Editing a nanobody against a bacterial DUF3127 domain-containing protein

The target, a DUF3127 domain-containing protein: MEINGKIVELLPVKSGQSANGEWRKQEYILETDGQYPKKICFMAWGDKIDQFNIKQGETVEVSVDLESREYNGRWYTDVKAWKVSRDGATSESSHSYDGQDYTDQQRPNIDSLDNDVIPF

The starting nanobody, numbered sequentially along its chain: QVQLVESGGGLVQAGGTLKLSCAASGSISAIDEMAWYRQAPGKQRELVASIVRYLPDSYADSVKGRFTISKDNAENTLYLRMNSLKPEDTAVYYCKAYIDLGSGSYDYWGQGTQVTVSS

The predicted pose of the binder on its target:
């Protein structure tokens, strides 16, 4: 599923400690094009933050996965980026040709399939 | 609010196996991070293993290959299976949960369960 628009805000990176380093999460605000622009909050985890290298003011197409979770009687929807494309230039980072694709398959999400070779 | 209760600790001989459980009072499928920490006498609390949403499971170097973290969303329970236990694994083991909903973030800790490994 793709969303298209301009990055109008980068929210602060959130982090925590892990046994072998630090986990990171960043949220971004995308404003859609058209007569009635809408704002969409989406996120990236870990090395995807650096691989996507999203800057404020960029116009992007973001491939996202949607997943909802319930907490205290309320539903929250995660909009998780797995690919970012830009007009005529791709900032999608390539996974390593030898080890990183295997590492991505260890994660419990479909994103590790990288059919488009997140060309970043 | 999420309450966490650890169980499954005890006395075991070196080379033995234990399985720790951390029962949550609510759904764990919404939680961003669940983790096991441990604290040995006279030492600082250390992270042992973690499950972080959308990321690979992580382990401290001292337990890699011996410990396995897992969770069961239907049972709302986090597990730590500990194989090939050593005397240096002796500690109080704590369960932690972290959730970030955008509007706020929350940490929850259990009370701990004692693990003692005799030589």
């Amino acid at each position: 599923m793709e969303i298209n628009g301009k990055i109008v805000e980068l929210l602060p990176v959130k982090s925590g400690q892990s046994a072998n380093g630090e986990w990171r999460k960043q949220e971004y605000i995308l404003e859609t094009d058209g007569q009635y622009p809408k704002k969409i909050c989406f996120m990236a985890w870990g090395d995807k933050i650096d691989q996507f290298n999203i800057k404020q003011g960029e116009t992007v197409e973001v491939s996202v996965d949607l997943e909802s979770r319930e907490y205290n009687g309320r539903w929250y929807t995660d909009v998780k980026a797995w690919k970012v494309s830009r007009d005529g230039a791709t900032s999608e980072s390539s996974h390593s040709y030898d080890g990183q694709d295997y590492t991505d398959q260890q994660r419990p999400n479909i994103d590790s399939l990288d059919n488009d070779v997140i060309p970043f | 609010q999420v309450q966490l209760v650890e169980s499954g600790g005890g006395l075991v001989q070196a080379g033995g196996t234990l399985k720790l459980s951390c029962a949550a009072s609510g759904s764990i499928s919404a939680i961003d991070e669940m983790a096991w920490y441990r604290q040995a006498p006279g030492k600082q609390r250390e992270l042992v293993a973690s499950i972080v949403r959308y990321l690979p499971d992580s382990y401290a170097d001292s337990v890699k290959g011996r410990f396995t973290i897992s969770k069961d969303n239907a049972e709302n329970t986090l597990y730590l299976r500990m194989n090939s236990l050593k005397p240096e694994d002796t500690a109080v083991y704590y369960c932690k949960a972290y959730i970030d909903l955008g509007s706020g973030s929350y940490d929850y800790w259990g009370q701990g369960t004692q693990v003692t490994v005799s030589s």

Nothing here comes from measurement; every structure and every effect on binding is a computed prediction.

Candidate 1 makes Y54F and G104E in the starting binder, our first template. In CDR2, Y54 rests on target W45 and K80 and hydrogen-bonds to E67; G104, in CDR3, has no lasting contact. Once these edits are made, the binder is predicted to grip more tightly. F54 trades the hydrogen bond for packing on target M43, E104 hydrogen-bonds to target Y76, and binder R53 and Y106 gain target D78 and Y71, respectively. Either edit could be responsible, and both enter the template.

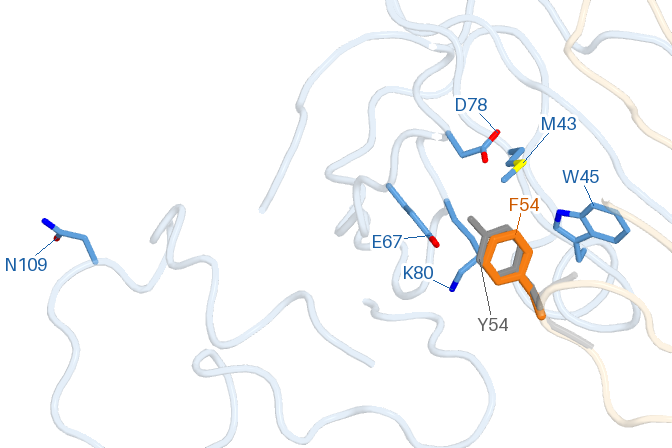
Y54F near target M43, W45, E67 and K80, with the old side chain gray, the new one orange and target residues blue. Only one of the repeated predictions is pictured each time, with dashes for its possible hydrogen bonds; some don't hold up in repeat predictions, and the text doesn't count them.

Candidate 2 combines S50T and F54I in CDR2. S50 grazes target S18 and A19, while F54 lies against target M43, W45 and K80. It seems from the prediction that this variant binds less strongly than the template. No reliable pose emerges, so contacts cannot explain the result. The template stays.

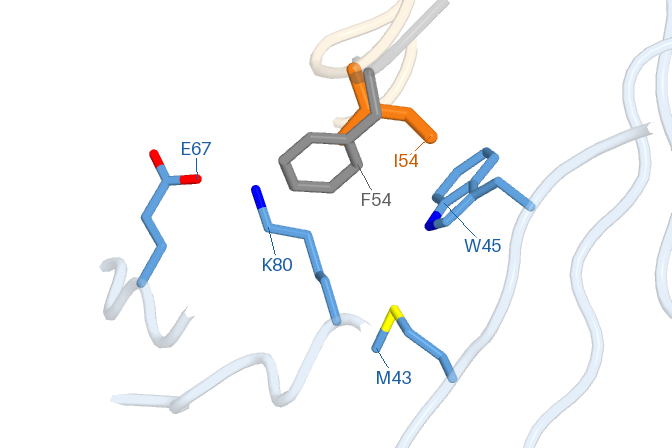
F54I with target M43, W45, E67 and K80.

Candidate 3 pairs A30E with Y106W. In CDR1, A30 holds target R69 through packing and a backbone hydrogen bond; in CDR3, Y106 leans on target Y71. Introduce both and what you get is a predicted decline in binding. Those contacts survive, but E30 sits near the negative target E67, and binder D32 leaves target W45. Repulsion is plausible, though the larger W106 may contribute. Neither edit is kept.

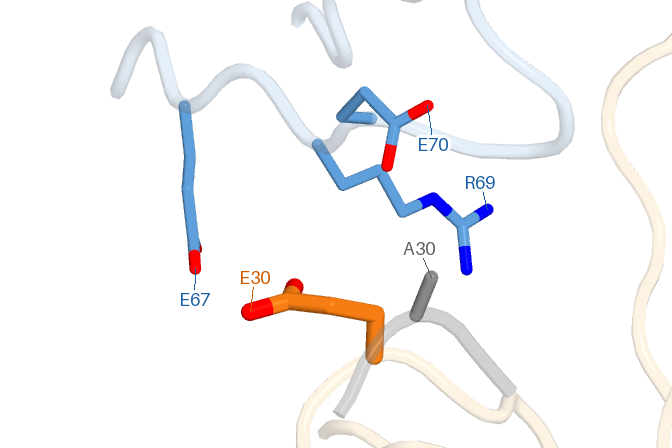
A30E beside target E67, R69 and E70.

Candidate 4 makes L101M and G102L in CDR3. L101 lies against target Y71 and Y76, and the G102 backbone hydrogen-bonds to target K14. Engineered into the template, the pair loosens predicted binding. M101 adds target R69, but the pose moves and the hydrogen bonds from binder positions 102 and 104 disappear. The loop may accommodate the added bulk poorly, and both edits are dropped.

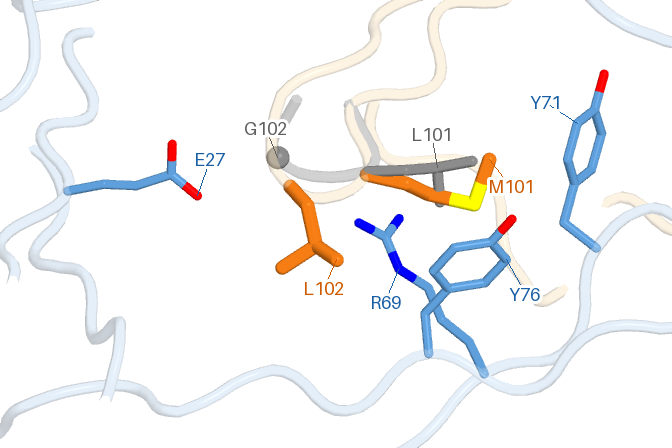
L101M and G102L near target R69, Y71 and Y76, with the old binder overlaid on the new pose.

Candidate 5 carries F54L and L55Y. Both CDR2 residues touch target W45, and F54 also reaches M43 and K80. With these edits made, the binder is expected to grip more loosely than the template. Y55 gains packing and hydrogen bonds to the backbone of target R24 and G46, but L54 retains only W45, which binder V52 loses. The new bonds apparently cannot repay the lost contacts, and the template stands.

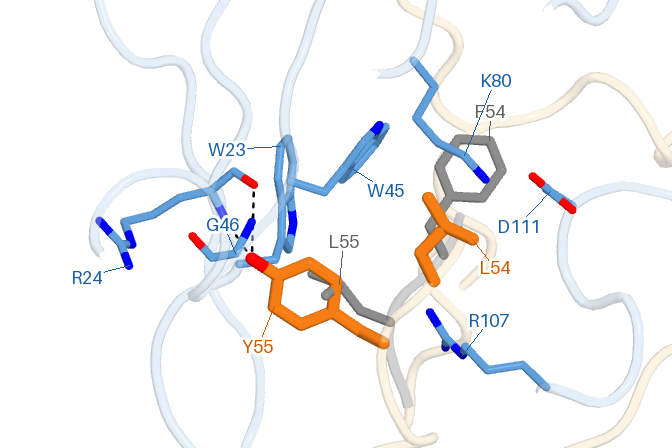
F54L and L55Y among target W23, R24, W45, G46 and K80.

Candidate 6 makes A30V and L101I, where A30 contacts target R69 and L101 meets target Y71 and Y76. This variant appears, as modelled, to bind far more strongly than the template. V30 keeps its contacts, I101 adds R69, and binder S27 gains hydrogen bonds to target N72 and G73, although binder G102 and E104 lose theirs. Both new side chains branch at the beta carbon, which may steady their loops. Their contributions cannot be separated, and both join the template.

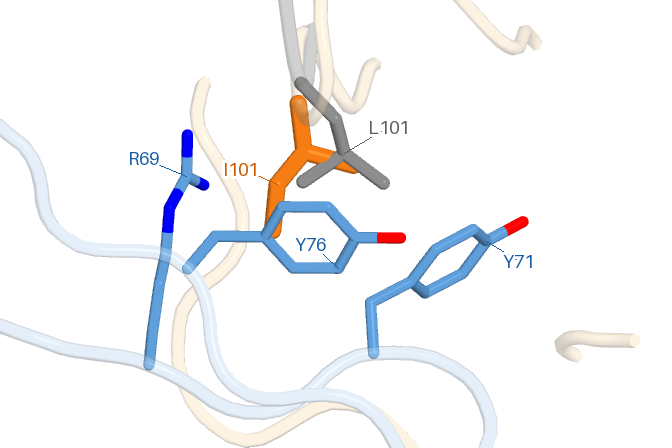
L101I against target R69, Y71 and Y76.

Candidate 7 makes I101P alone, replacing the side chain that spans target R69, Y71 and Y76. Introduce it and you get a steep decline in predicted binding. P101 keeps the tyrosines but loses R69; proline also constrains the backbone, which probably suits this loop badly. I101 remains.

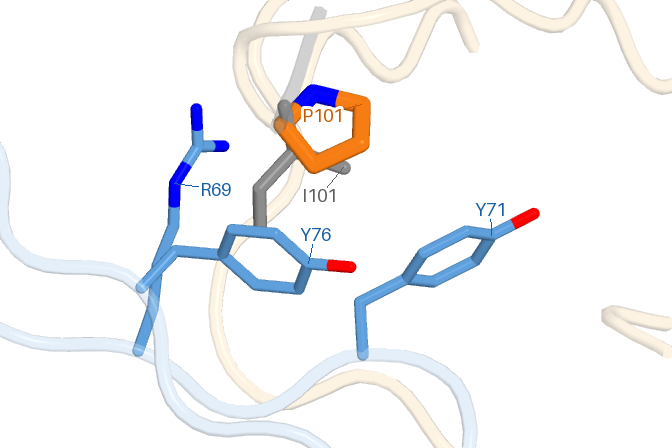
I101P against target R69, Y71 and Y76.

Candidate 8 makes E33L in CDR1, where E33 touches and hydrogen-bonds to target W23. Built into the template, the edit tightens predicted binding. L33 only brushes target Q17 and W23, and binder S27 loses its hydrogen bonds, so the contacts do not explain the gain. Perhaps it avoids the cost of partly burying a charge. L33 enters the template.

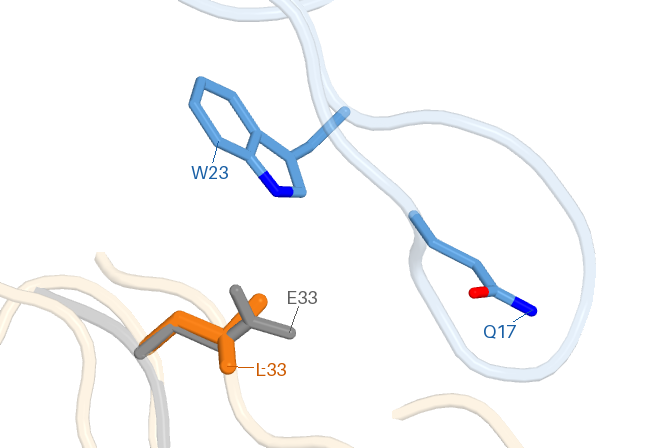
E33L near target Q17 and W23, with the old binder overlaid on the new pose.

Candidate 9 combines V30E and R53Q. Both old residues touch target R69, and R53, in CDR2, forms salt bridges with target E67 and D78. Once the edits are made, the modelled grip is far looser than the template's. The pose changes, Q53 loses both bridges, and E30 approaches E67. Both edits plausibly worsen the charge match, and neither is kept.

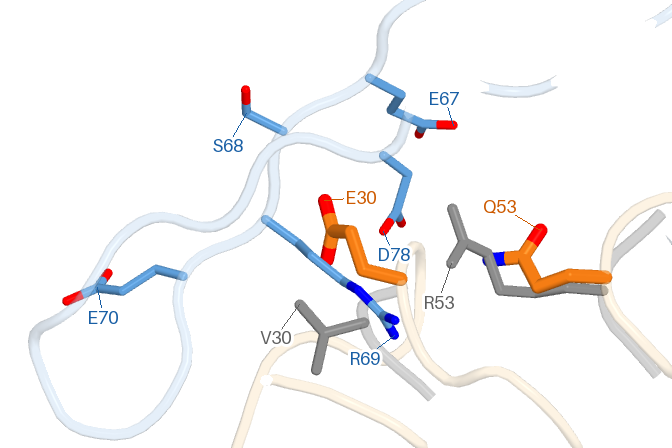
V30E and R53Q near target E67, R69 and D78.

Candidate 10 makes D32H in CDR1. D32 rests on target W45 and forms a salt bridge with target R69. It seems from the computation that the variant binds far less strongly than the template. H32 touches target W23 and W45, but the bridge is gone and binder V52 leaves W45. Ring packing appears a poor substitute for the charge, so D32 stays.

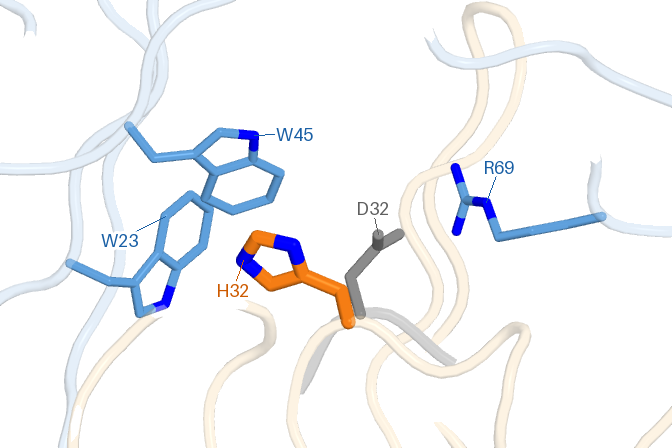
D32H among target W23, W45 and R69.

Candidate 11 pairs F54L with L55I. F54 now covers target W45 and K80, and L55 covers target W23 and W45. Introduce the pair and the result is a large predicted decline in binding. L54 keeps only K80, I55 keeps only W45, and binder R53 stops packing against target R69. Thinner coverage of the tryptophans is a likely cause. Both edits are discarded.

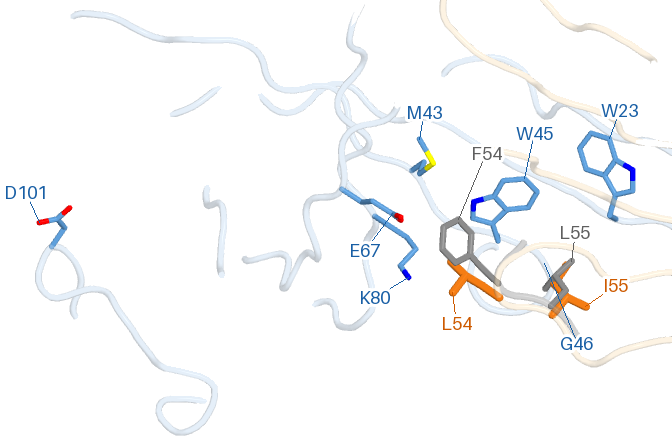
F54L and L55I near target W23, W45 and K80.

Candidate 12 makes D32N, giving an amide to the residue that meets target W45 and R69. Placed in the template, the edit loosens computed binding. N32 retains W45 and hydrogen-bonds to R69, but forms no salt bridge. That partial substitute may explain why it costs less than histidine. The template keeps D32.

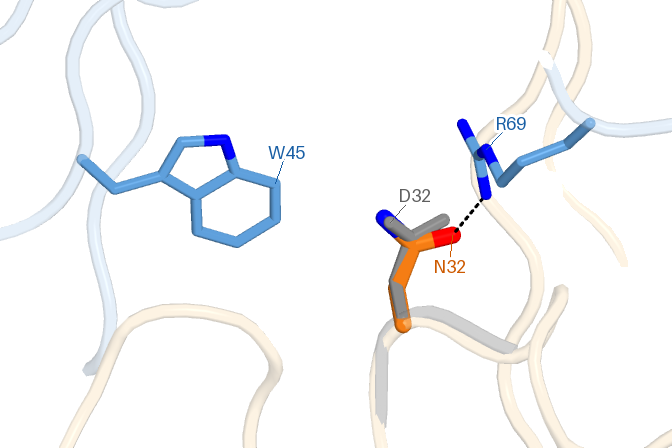
D32N beside target W45 and R69.

Candidate 13 carries L33M and Y59L. L33 skims target Q17 and W23, and Y59, in CDR2, skims target A19 and N20. With both made, the binder is predicted to grip about as tightly as the template. The new side chains also make only glancing contact, which probably explains the tolerance. The template is unchanged.

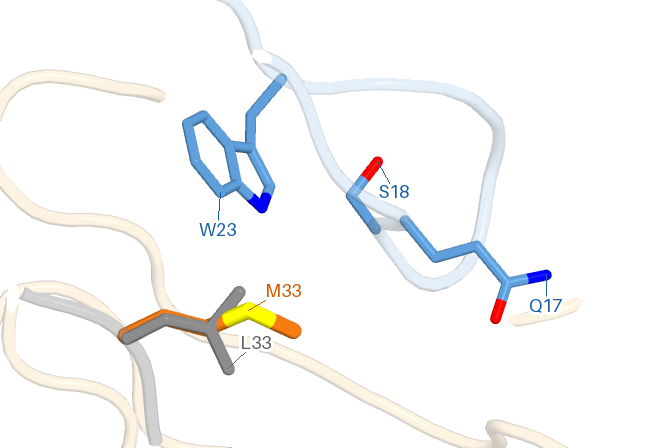
L33M near target Q17, S18 and W23.

Candidate 14 makes R53Y. R53 bridges target E67 and D78 while lying against the similarly charged target R69. The variant seems, by prediction, to bind far less strongly than the template. Y53 touches target W45 and hydrogen-bonds to E67, but forms neither salt bridge. As with glutamine, losing the positive charge is the likely cost, and R53 stays.

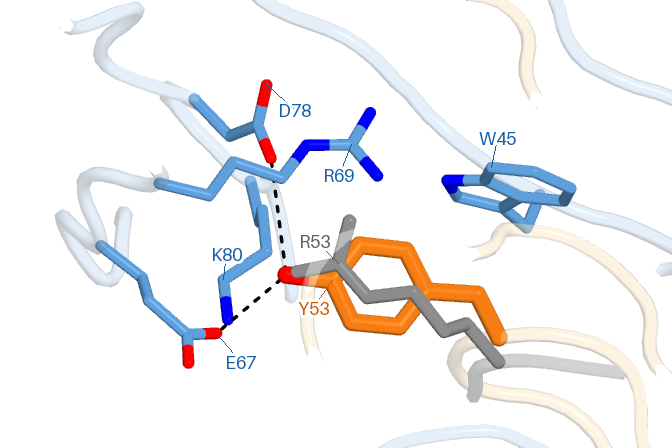
R53Y among target W45, E67, R69 and D78.

Candidate 15 makes Y108I in CDR3, where Y108 hydrogen-bonds to target Y71. Introduce it and what follows is a sharp fall in predicted binding. I108 hardly reaches Y71, suggesting that tyrosine's length and hydroxyl matter here. The edit is dropped.

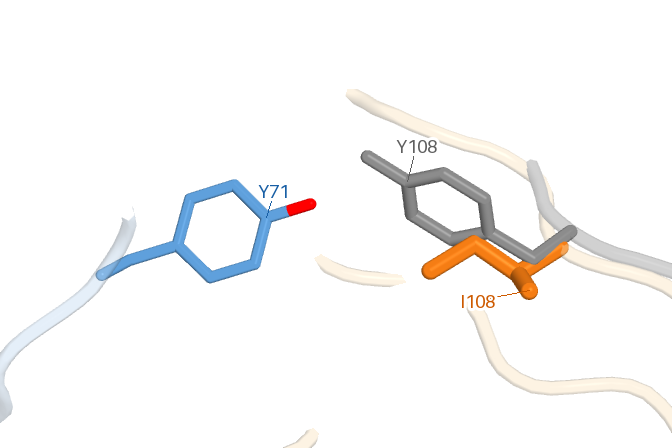
Y108I beside target Y71.

Candidate 16 combines V52P in CDR2 with Y98Q in CDR3. Both old residues press on target W23, and V52 also meets W45. Engineered into the template, the edits greatly loosen modelled binding. Q98 adds a hydrogen bond to W23, but P52 loses W45, the binder repositions, and its packing on target K14, Q17 and N20 is reduced. Proline may distort CDR2, or the missing ring may matter. Neither is retained.

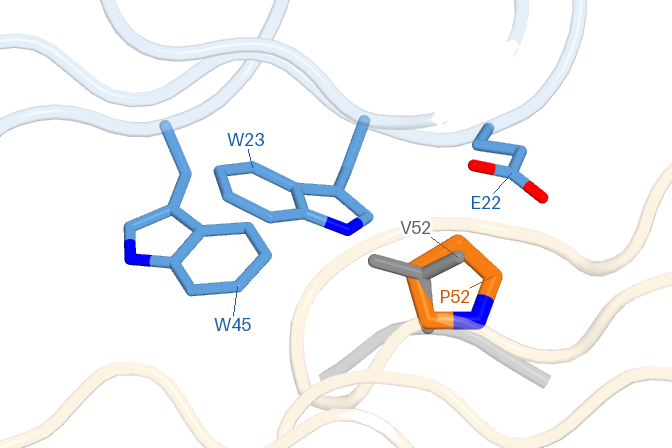
V52P near target E22, W23 and W45.

Candidate 17 makes Y108D, again replacing the hydrogen-bond partner of target Y71. Once it is made, the binder is expected to hold more loosely than the template. D108 scarcely meets Y71, and binder I101 loses target R69 and Y71. New backbone hydrogen bonds from binder Q1 and G102 may soften the loss relative to isoleucine. Y108 stays.

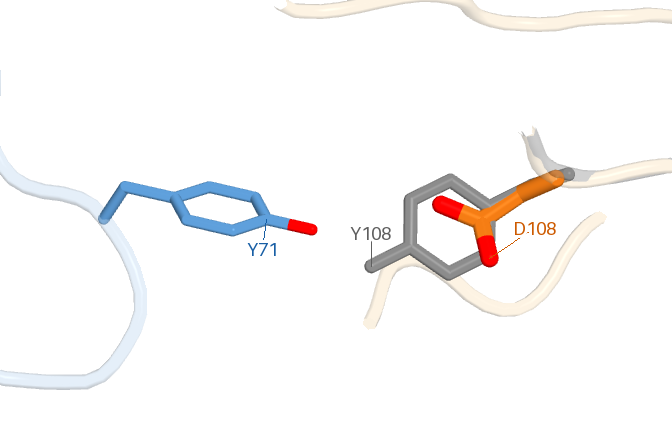
Y108D beside target Y71.

Candidate 18 pairs D100Y and G102K in CDR3. D100 forms salt bridges with target K14 and K25, while G102 grazes target Y76. In the prediction, this variant binds far less strongly than the template. Y100 touches both lysines without pairing their charges, and K102 approaches the positive target R74. These electrostatic costs probably outweigh new contacts from CDR1, and both edits are set aside.

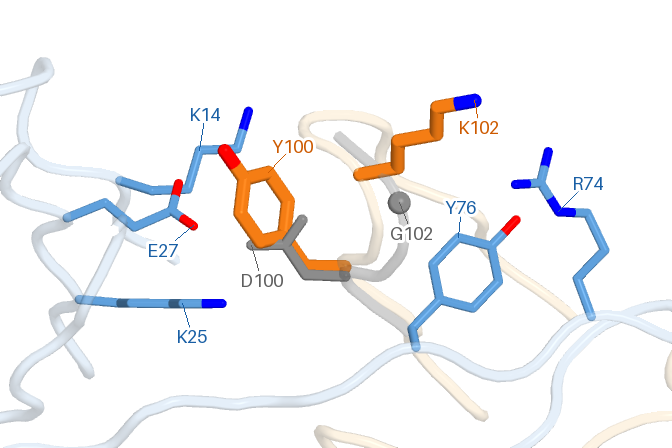
D100Y and G102K among target K14, K25, R74 and Y76.

Candidate 19 makes Y98N and Y106T, replacing rings that lie on target W23 and Y71, respectively. Introduce these and you get a large drop in predicted binding. Neither smaller residue holds a steady contact, and the pose moves. Lost aromatic packing is the likely reason, though each site's share is unknown. The template stands.

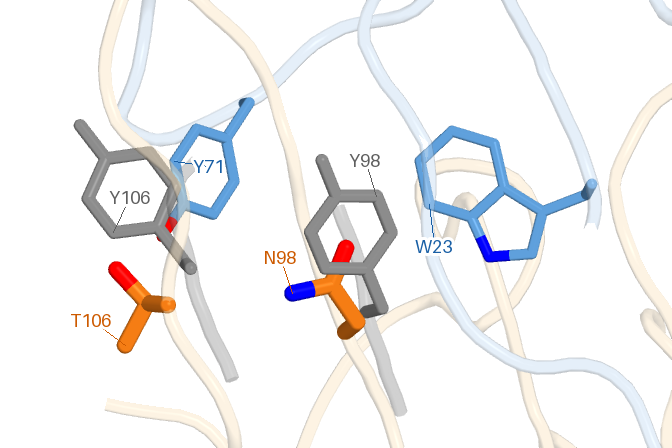
Y98N and Y106T near target W23 and Y71.

The best design is candidate 8, which carries A30V, E33L, Y54F, L101I and G104E. It has a confidently modelled interface and is predicted to bind far more strongly than the start.

Its sequence: QVQLVESGGGLVQAGGTLKLSCAASGSISVIDLMAWYRQAPGKQRELVASIVRFLPDSYADSVKGRFTISKDNAENTLYLRMNSLKPEDTAVYYCKAYIDIGSESYDYWGQGTQVTVSS

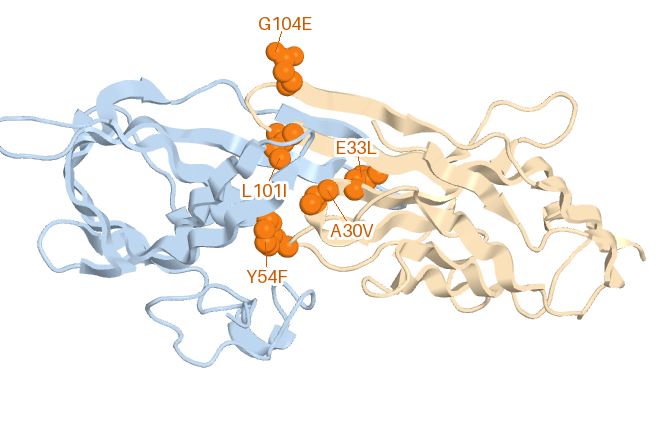
The final complex, with the target pale blue, the binder pale orange and side chains changed from the start as orange spheres.

For this target, the predictions favor matched charges at three binder positions: aspartate at 32 for target R69, arginine at 53 for target E67 and D78, and aspartate at 100 for target K14 and K25. Single edits support the first two; the third rests on a paired edit.

They also favor covering the target's aromatic rings. Binder V52, F54, L55 and Y98 supply hydrophobic and aromatic packing around target W23 and W45. Binder I99, I101 and Y106 lie against target Y71, with I101 also reaching Y76 and Y108 adding a hydrogen bond. Valine fits at binder position 30, and an uncharged, hydrophobic side chain suits 33.

The predictions argue against removing the salt-bridging charges, putting proline at 101, or shortening Y108. Less certainly, because the edits come in pairs, they disfavor glutamate at 30, proline at 52, bulky residues at 102, and losing the rings at 54, 98 and 106.